# Designing a minibinder against thymidylate kinase

A tryptophan, flanked by leucine and phenylalanine on a helix, is the most distinctive residue of this site on thymidylate kinase from Bosea sp. BIWAKO-01. The enzyme phosphorylates dTMP on the way to DNA synthesis. Every structure and binding outcome described here came from computational prediction, not from experiment.

Target sequence: MILEMFGPSGAGKTTMVSALTAHLRGLGYVVNPLIGVRAHPLRRGILKCLASARLLRSAGPAAGIADLFRILPPKDRLWFIRLYWHLALLHHEWVAAQTSDAITIFDQGMVQAVASLIMLSGITDRDPVGRALDIVPKPDLLVRFEAPRSLLEERLRDRWRKIGPLQRYLEIDLQGSLAHVDDVDLVSDMVSARALPMIRISSIDAPSRNLSIDRITAEVQARMRPSRVVAEEPAARGYAALSH

Starting design, a 76-residue minibinder: MDDFFDPFFTEKEFKKYQIKYYIAQVYLLLRSPDLFDYFSSFSFFSGYGDDDYDFDDDDDNEKILEYIINFLNSDN

Structure prediction before any mutation:
């Protein structure tokens, strides 16, 4: 089962991934929080470099990633390559997660990537954005983070004041980050128009985060009910039937 | 069939830039796993949370990032 945390910068996605992972594990679920969990930076870095070496040696990226970048090409070379490699590795993790029995949580997913590509390309036309959204793999549940624009602006201003000149060069500026709120809204509207599974939550403080954990948990439990019937199966029928 | 990313990359230019980017990633990992994680992170595009990638006024960290940026922006 795949969850994607979707929303603008400063909306509380990373904090939610950590809290939701702990909560779902406490209920007995196997949970894989991917991207945004920083427990072991050296180990993560080694694994990313090994995956990057495989990607470089392959005949090319997954065809969907190349097509996505042709539809919504970033304007800047550095942002182009950083996002391209990130999405190529993310797509590999996504495909692996689709065959897993675990709950995999992405705090930077493929739907989020469309919003990032709108921002970096400057292309907001509904036809190319819609084609990009149709190409990317979708989660089983999209978790849309909402926060007041004034709160997001305050948090982004505080970030921008803290960072040095090189970080400012490597990060989206304040105006771009605030415009990205509109890009997230555009993609969110298009997801709703396609009737894709989505829940809207707020996670701006501990009370709102705790309420939203309960709402997300209820949606996960509703989608996981069939697994109990298989667990009570009187024979090993499932193993034989699924073998290819 | 051509995987050109016009107007920014021919196929040959893109392959060359991918190789440069991989070299930069390995260099960053060898110098600092935390800088590697920051530079390769997508969280600044899409997330709240780990916004505390503050580099102390460590001259080494700034020099490492400046070197990488200049390397990746170089055409040669």
């Amino acid at each position: 089962m795949i969850l994607e945390m979707f929303g603008p910068s400063g909306a509380g996605k990373t904090t939610m991934v950590s809290a939701l992972t702990a909560h779902l594990r406490g209920l007995g679920y196997v949970v894989n929080p991917l991207i945004g969990v920083r427990a072991h930076p050296l180990r993560r870095g080694i694994l990313k470099c090994l995956a990057s070496a495989r990607l470089l040696r392959s005949a090319g990226p997954a065809a969907g990633i190349a097509d996505l970048f042709r539809i919504l090409p970033p304007k800047d070379r550095l942002w182009f390559i950083r996002l391209y490699w990130h999405l190529a590795l993310l797509h590999h993790e996504w495909v692996a997660a689709q065959t897993s029995d675990a709950i995999t949580i992405f705090d930077q997913g493929m739907v989020q990537a469309v919003a990032s590509l709108i921002m970096l390309s400057g292309i907001t036309d509904r036809d190319p954005v819609g084609r990009a959204l149709d190409i990317v793999p979708k989660p089983d549940l999209l978790v849309r983070f909402e926060a007041p624009r004034s709160l997001l602006e305050e948090r982004l201003r505080d970030r921008w004041r803290k960072i040095g000149p090189l970080q400012r060069y490597l990060e989206i500026d304040l105006q771009g980050s605030l415009a990205h709120v509109d890009d997230v809204d555009l993609v969110s509207d298009m997801v709703s128009a396609r009737a894709l599974p989505m829940i809207r939550i707020s996670s701006i403080d501990a009370p709102s985060r705790n309420l939203s954990i309960d709402r997300i948990t209820a949606e996960v439990q509703a989608r996981m009910r069939p697994s109990r019937v298989v667990a009570e199966e009187p024979a090993a029928r499932g193993y034989a039937a699924l073998s290819h | 069939m051509d995987d050109f990313f016009d107007p920014f990359f021919t196929e040959k230019e893109f392959k060359k830039y991918q190789i440069k980017y991989y070299i930069a990633q390995v260099y960053l990992l060898l110098r600092s796993p935390d800088l590697f994680d920051y530079f390769s992170s997508f969280s600044f595009f899409s997330g709240y949370g780990d916004d505390d990638y503050d580099f102390d006024d460590d001259d080494d960290n700034e020099k490492i990032l400046e070197y990488i940026i200049n390397f990746l922006n170089s055409d040669n």

That tryptophan is target Trp79. In the starting model, the binder's opening loop and first helix lay along the Trp79 helix and around target Cys49, its middle reached toward target Ser9 and Gln108, and its last helix met target Tyr169 and Leu170. Each step made several changes to the incumbent, the best design so far, and was compared with it.

Step 1. F9I/Y38L/Y53F was expected to leave binding about the same. In the binder's second helix, Leu38 could not keep the tyrosine's hydrogen bond to target Glu171 and lay against target Gln167 and Leu170. Binder Ile9 let go of target Arg77 and Phe80, and binder Phe53 only grazed target Arg38. New contacts from binder Pro7 and Phe8 to target Phe80 may have compensated. The starting design remained the incumbent.

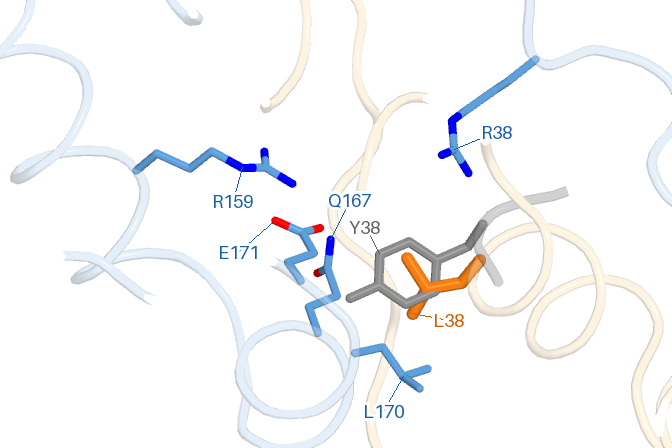
Y38L near target Gln167, Leu170 and Glu171, with the old side chain gray, the new one orange and target residues blue. Only one of the repeated predictions is pictured each time, with dashes for its possible hydrogen bonds; the discussion ignores those that don't recur across predictions.

Step 2. P33A/Y38M/F55T was expected neither to help nor to hurt. Binder Ala33 kept the proline's contacts with target Pro41 and Leu42, while binder Thr55 lost target Gln167. Binder Met38 traded the bond to target Glu171 for contact with target Leu166, Gln167 and Leu170, again suggesting that a greasy side chain could serve here. Nothing was kept.

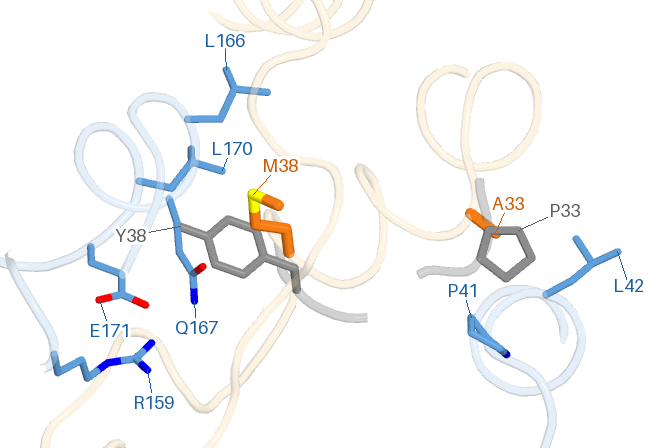
Y38M and P33A with target Pro41, Leu42, Leu166, Gln167, Leu170 and Glu171.

Step 3. For F9S/L29V/F39I, no real difference was expected. The shorter binder Val29 still touched target Gly45 and Cys49 but no longer reached Leu42 or Ile46. Binder Ile39 kept target Leu170 and the hydrogen bond to target Arg82, which uses the binder's backbone and so can survive a side-chain swap. Binder Ser9 made no lasting contact. The incumbent stood.

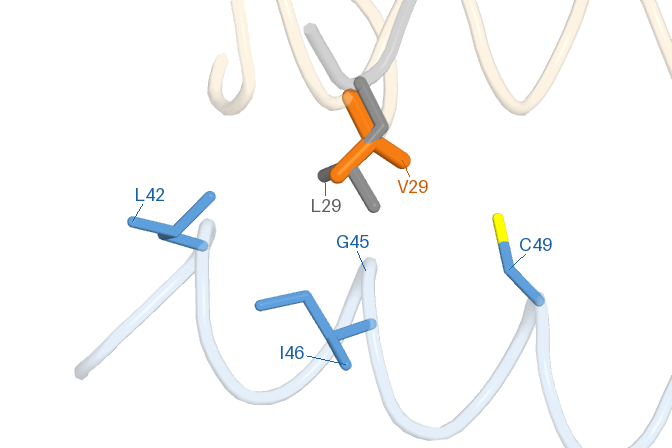
L29V beside target Leu42, Gly45, Ile46 and Cys49.

Step 4. Y17K/Y48F/D75N was expected to hurt. In the binder's first helix, Lys17 lost the tyrosine's contact with target Ile81, a surface that offers a charged group little. Binder Phe48 moved from target Gly10 and Arg155 to Arg159, and binder position 75 stayed clear of the target. The whole binder also shifted, making blame hard to assign. The changes were dropped.

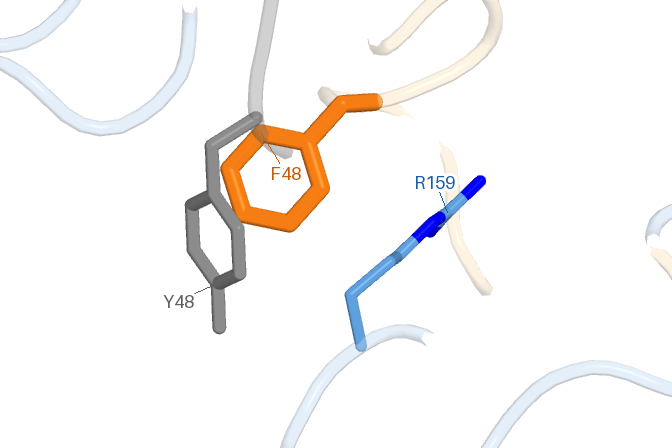
Y48F near target Arg159, with the old binder laid onto the new pose.

Step 5. F9H/F45Y/S46T/D52N was expected to help, and became the incumbent. In the binder's third helix, Tyr45 stayed against target Trp79, gave up a backbone bond to target Ser9, and hydrogen-bonded to the backbone of target Arg82 and Leu83. Binder Thr46 reached target His180, binder Asn52 brushed target Thr14, and binder His9 lost target Arg77 and Phe80. Binder Phe4 also replaced Phe5 against target Phe69. No single change could be credited.

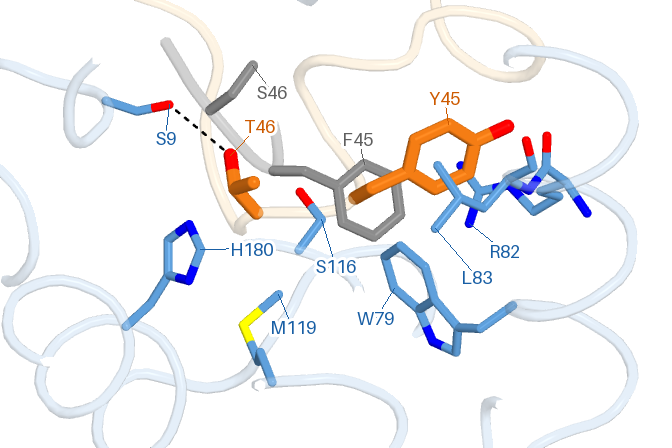
F45Y and S46T among target Ser9, Trp79, Arg82, Leu83 and His180.

Step 6. F8L/D37N/F42L/Y53Q was expected to hurt and was set aside. Neutral Asn37 in the binder lost the salt bridge to target Arg44. Binder Leu42 kept target Leu83 and His86 but lost Gln108 and Ser116, while binder Leu8 left target Phe80 and only skimmed Arg77. Binder position 53 remained marginal. The lost charge pair and the thinner packing were both plausible costs.

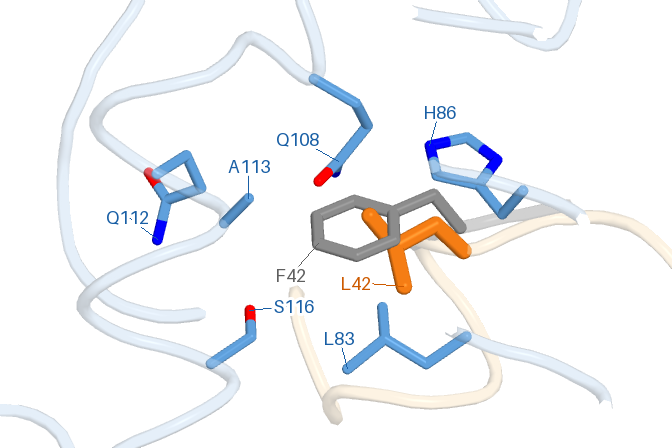
F42L with target Leu83, His86, Gln108 and Ser116.

Step 7. With M1E/Y22F/Y45F/G49A, binding was expected to hold steady. Binder Phe45 lost the hydrogen bonds to the target backbone and settled against target Leu83 and Ser116, which cast doubt on the hydroxyl as the source of the gain in step 5. Binder Phe22 kept target Ser52, Ala53, Leu56 and Trp85, losing only Cys49. Binder positions 1 and 49 had little contact before or after. The incumbent stayed.

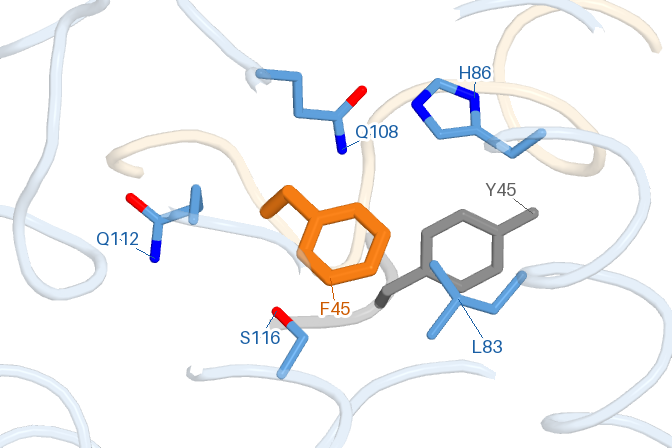
Y45F near target Leu83 and Ser116, with the old binder laid onto the new pose.

Step 8. D34Q/F36M/F44Q was expected to make little difference. Binder Gln44 left the phenylalanine's place at target Glu171, hydrogen-bonded to target Ser116 and touched Met119 and Ile172. Binder Met36 kept target Gly45 but lost Lys48 and Cys49, and binder Gln34 leaned on target Pro41. Gains and losses may have cancelled as the pose shifted. None was carried forward.

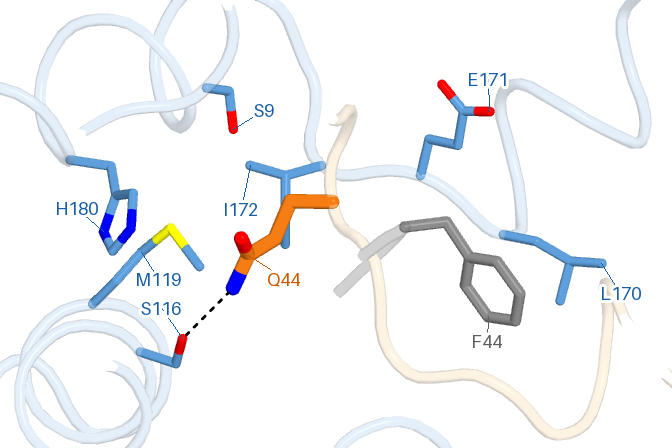
F44Q among target Ser116, Met119, Glu171 and Ile172.

Step 9. M1K/E11N/Y17F/D34F was expected to hurt. Binder Phe17 kept target Arg77 and Ile81 but lost Leu78, binder Phe34 met target Pro41, and binder Lys1 and Asn11 lost only glancing contacts. These local differences explained little, although the pose moved and binder Phe4 came away from target Ala66, Phe69 and Arg70. The incumbent was retained.

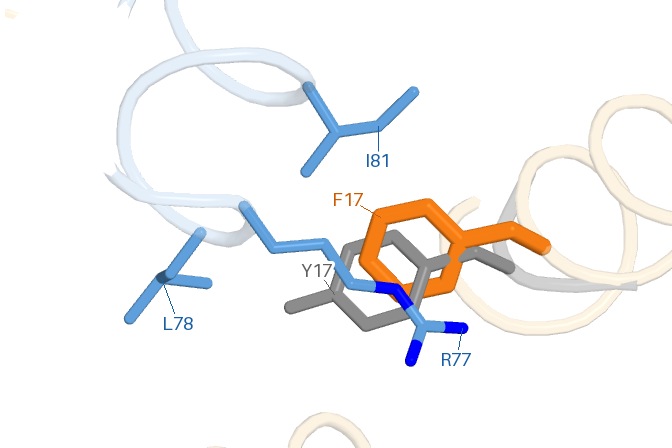
Y17F beside target Arg77, Leu78 and Ile81.

Step 10. F4I/Y22F/Y45F was expected to bind much like the incumbent, and did not replace it. In the binder's opening loop, Ile4 kept only target Arg70 from a broad patch that had included Phe69, Phe80 and Tyr84. Binder Phe22 behaved as before, and binder Phe45 touched only target Trp79. A new salt bridge from binder Glu13 to target Arg77 may have offset the losses.

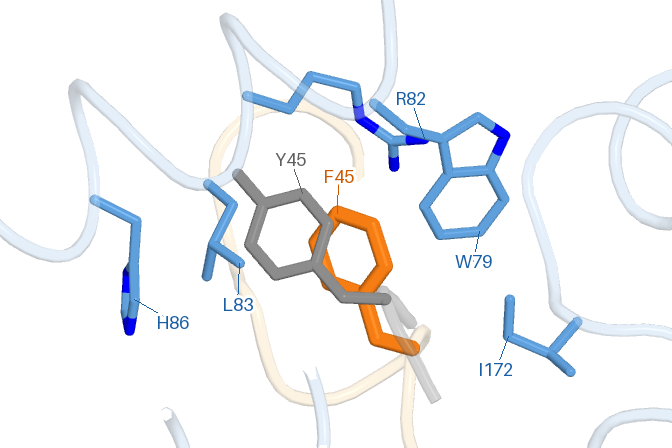
Y45F with target Trp79, Arg82 and Leu83.

Step 11. F4I/F39K/Y45W/I69F was expected to hurt badly and was discarded. The binder could no longer be placed reliably, so no new contacts could be read. F4I had just been tolerated, which pointed toward the other changes. Binder Lys39 put a positive charge where phenylalanine had met target Arg82 and Leu170. Binder Trp45 and Phe69 may have been too bulky for their places by target Trp79 and Tyr169, respectively.

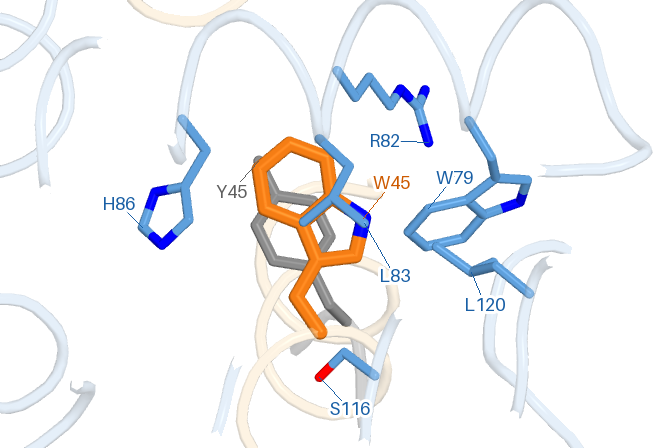
Y45W with target Trp79, Arg82, Leu83 and His86.

Step 12. F14I/P33G/L65Q was also expected to hurt severely. Binder Ile14 slid from target Ile81 and Tyr84 to Phe80. Binder Gly33 lost target Pro41 and Leu42, which alanine had retained in step 2. In the binder's last helix, polar Gln65 bonded to the backbone of target Leu166 but lost Leu170. Weakening separate hydrophobic contacts at once may have caused the accompanying shift in pose. The changes were rejected.

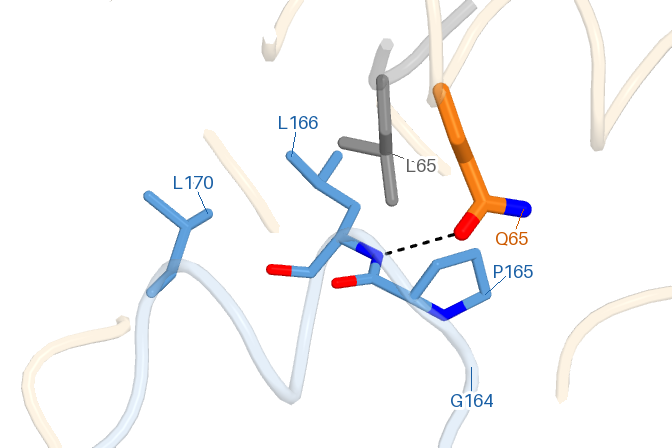
L65Q near target Pro165, Leu166 and Leu170.

Step 13. F42P/F44Y/I69V was expected to have no clear effect. Binder Pro42 lost target Gln108 and Ser116 but nestled against Trp79, Arg82, Leu83 and His86, so an aromatic ring seemed unnecessary there. Binder Tyr44 swung from target Glu171 to bond with the backbone of target Gly36. The smaller binder Val69 kept target Tyr169 and lost Leu170. The incumbent was unchanged.

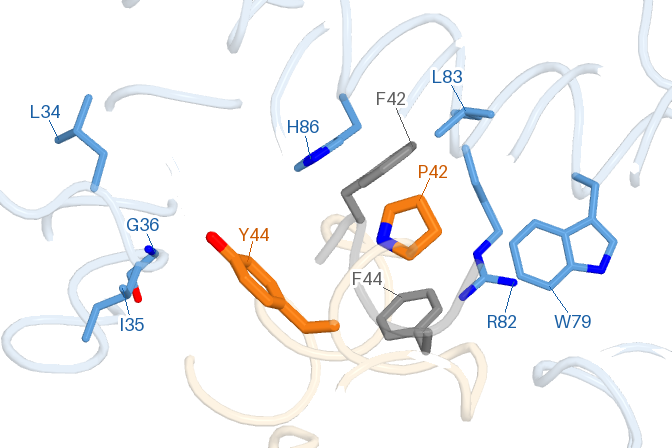
F42P and F44Y with target Gly36, Trp79, Arg82, Leu83 and His86.

Step 14. F42P/T46L/D57L was expected to help, and this design took over as incumbent. Binder Leu46 left the threonine's place at target His180 for Trp79 and Leu83, nonpolar partners well suited to leucine. Binder Leu57 met target Gln167, where aspartate had only grazed Gly164, and binder Pro42 touched just target His86. The pose shifted, returning binder Phe5 to target Phe69 and Phe80. Since F42P had appeared in step 13 without a gain, the leucines were the likelier contributors, though neither was tested alone.

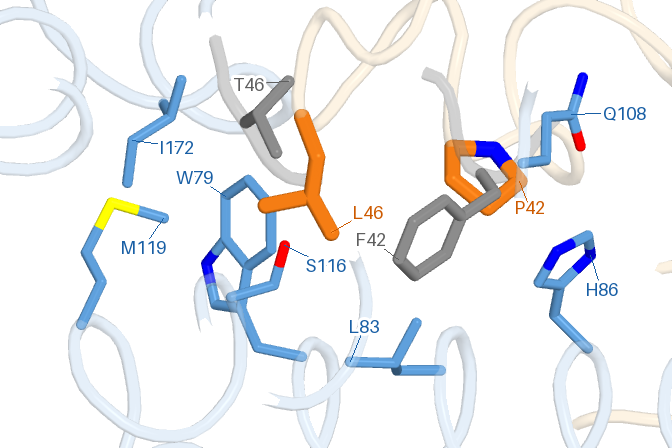
T46L and F42P with target Trp79, Leu83, His86 and Gln108.

Step 15. K15R/S41D/D54Y was expected to leave binding where it was. Binder Arg15 lost the lysine's hydrogen bond to the backbone of target Leu56. Binder Asp41 gained one to target Gln108, and binder Tyr54 lay against target Arg159 and Lys162, which aspartate had hardly reached. The additions brought no net predicted benefit and were not kept.

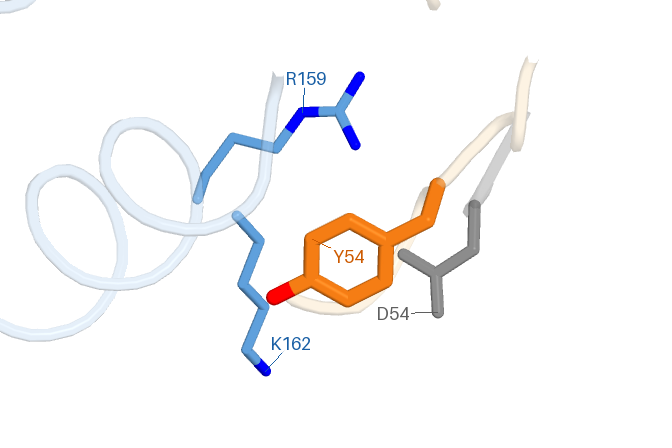
D54Y beside target Arg159 and Lys162.

Step 16. From Y45F/D54Y/N73E, neither help nor harm was expected. Binder Phe45 lost the hydrogen bond to the backbone of target Arg82 but kept its contacts with Trp79 and Arg82 and its backbone pairing with target Ile172. Once more the hydroxyl looked dispensable. Binder Tyr54 bonded to the backbone of target Lys162, and binder Glu73 to target Tyr169. The incumbent held.

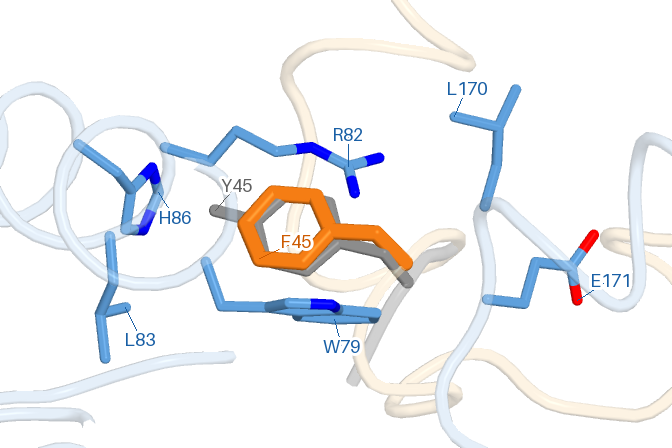
Y45F with target Trp79, Arg82 and Leu83.

Step 17. E13D/Y21N/V26Q/L65I was expected to hurt and was dropped. Binder Tyr21 had covered target Leu78, Ile81, Arg82 and Trp85, whereas the small, polar Asn21 touched Tyr84 and hydrogen-bonded to Trp85. The shorter binder Asp13 lost the salt bridge to target Arg77. Binder Ile65 lost target Leu166 and only brushed Leu170, while binder position 26 stayed peripheral. The pose moved, and lost hydrophobic cover was one plausible cause.

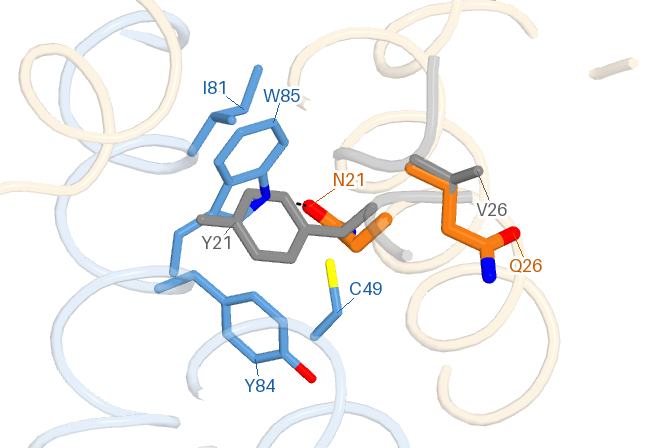
Y21N and V26Q near target Cys49, Ile81, Tyr84 and Trp85, with the old binder laid onto the new pose.

Step 18. Y17F/Y22G/D50N/E62K was expected to bind about as well as the incumbent, and was not adopted. Binder Gly22 gave up nearly all the tyrosine's contacts, including target Cys49 and Leu56. Binder Asn50 lost target Gly12, Lys13 and the bond to the Thr14 backbone. Binder Phe17 kept target Arg77 and Ile81, and binder Lys62 kept target Leu166. The contacts did not explain why such losses were tolerated.

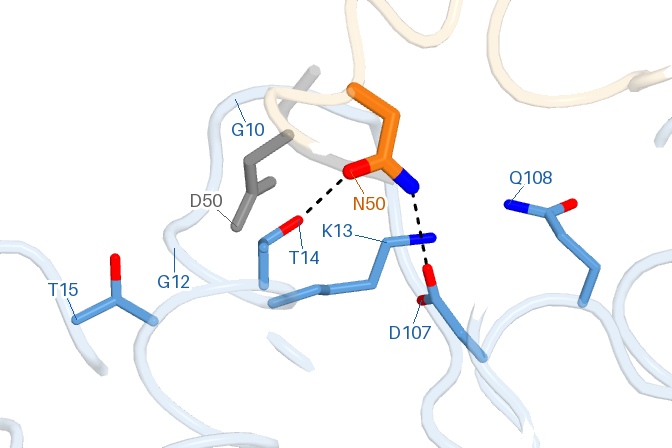
D50N near target Gly12, Lys13 and Thr14.

The best design overall came from step 14, carrying F9H/F42P/F45Y/S46L/D52N/D57L relative to the start. It was expected to bind better than the starting design, and its interface was predicted with confidence.

Final sequence: MDDFFDPFHTEKEFKKYQIKYYIAQVYLLLRSPDLFDYFSSPSFYLGYGDDNYDFDLDDDNEKILEYIINFLNSDN

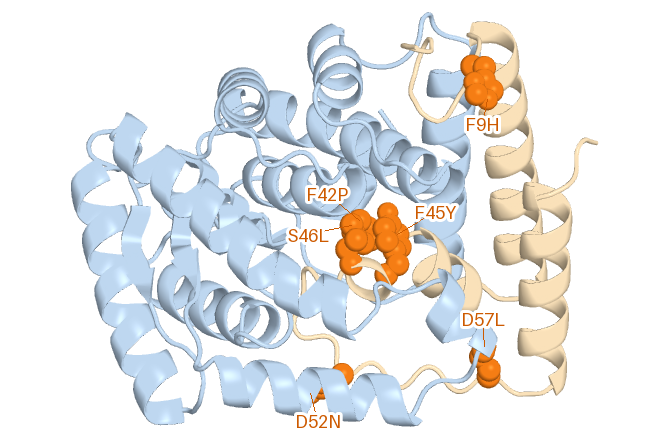
The final complex, with the target pale blue, the binder pale orange and side chains that differ from the start as orange spheres.

The predictions favor a binder that covers the target's hydrophobic helix from Leu78 to Trp85. Aromatics at binder positions 14, 17 and 21 lay over target Ile81, while binder Tyr45 and Leu46 met target Trp79. Either tyrosine or phenylalanine served at 45, and proline sufficed at 42. Around this core, the favored design had binder Pro33 at target Pro41 and Leu42, where alanine also fitted, and binder Phe39, Leu65 and Ile69 at target Leu170. Binder Glu13 and Asp37 supplied acidic partners for target Arg77 and Arg44. Binder positions 9, 22, 38 and 44 were more forgiving, and extra peripheral hydrogen bonds brought no clear predicted gain.

The predictions argue against charged or small polar residues at binder positions 17, 21 and 39, glycine at 33, replacing Phe14 or Leu65, added bulk at 45 and 69, and breaking the salt bridges. Each warning rests on changes made in groups, so each remains an inference.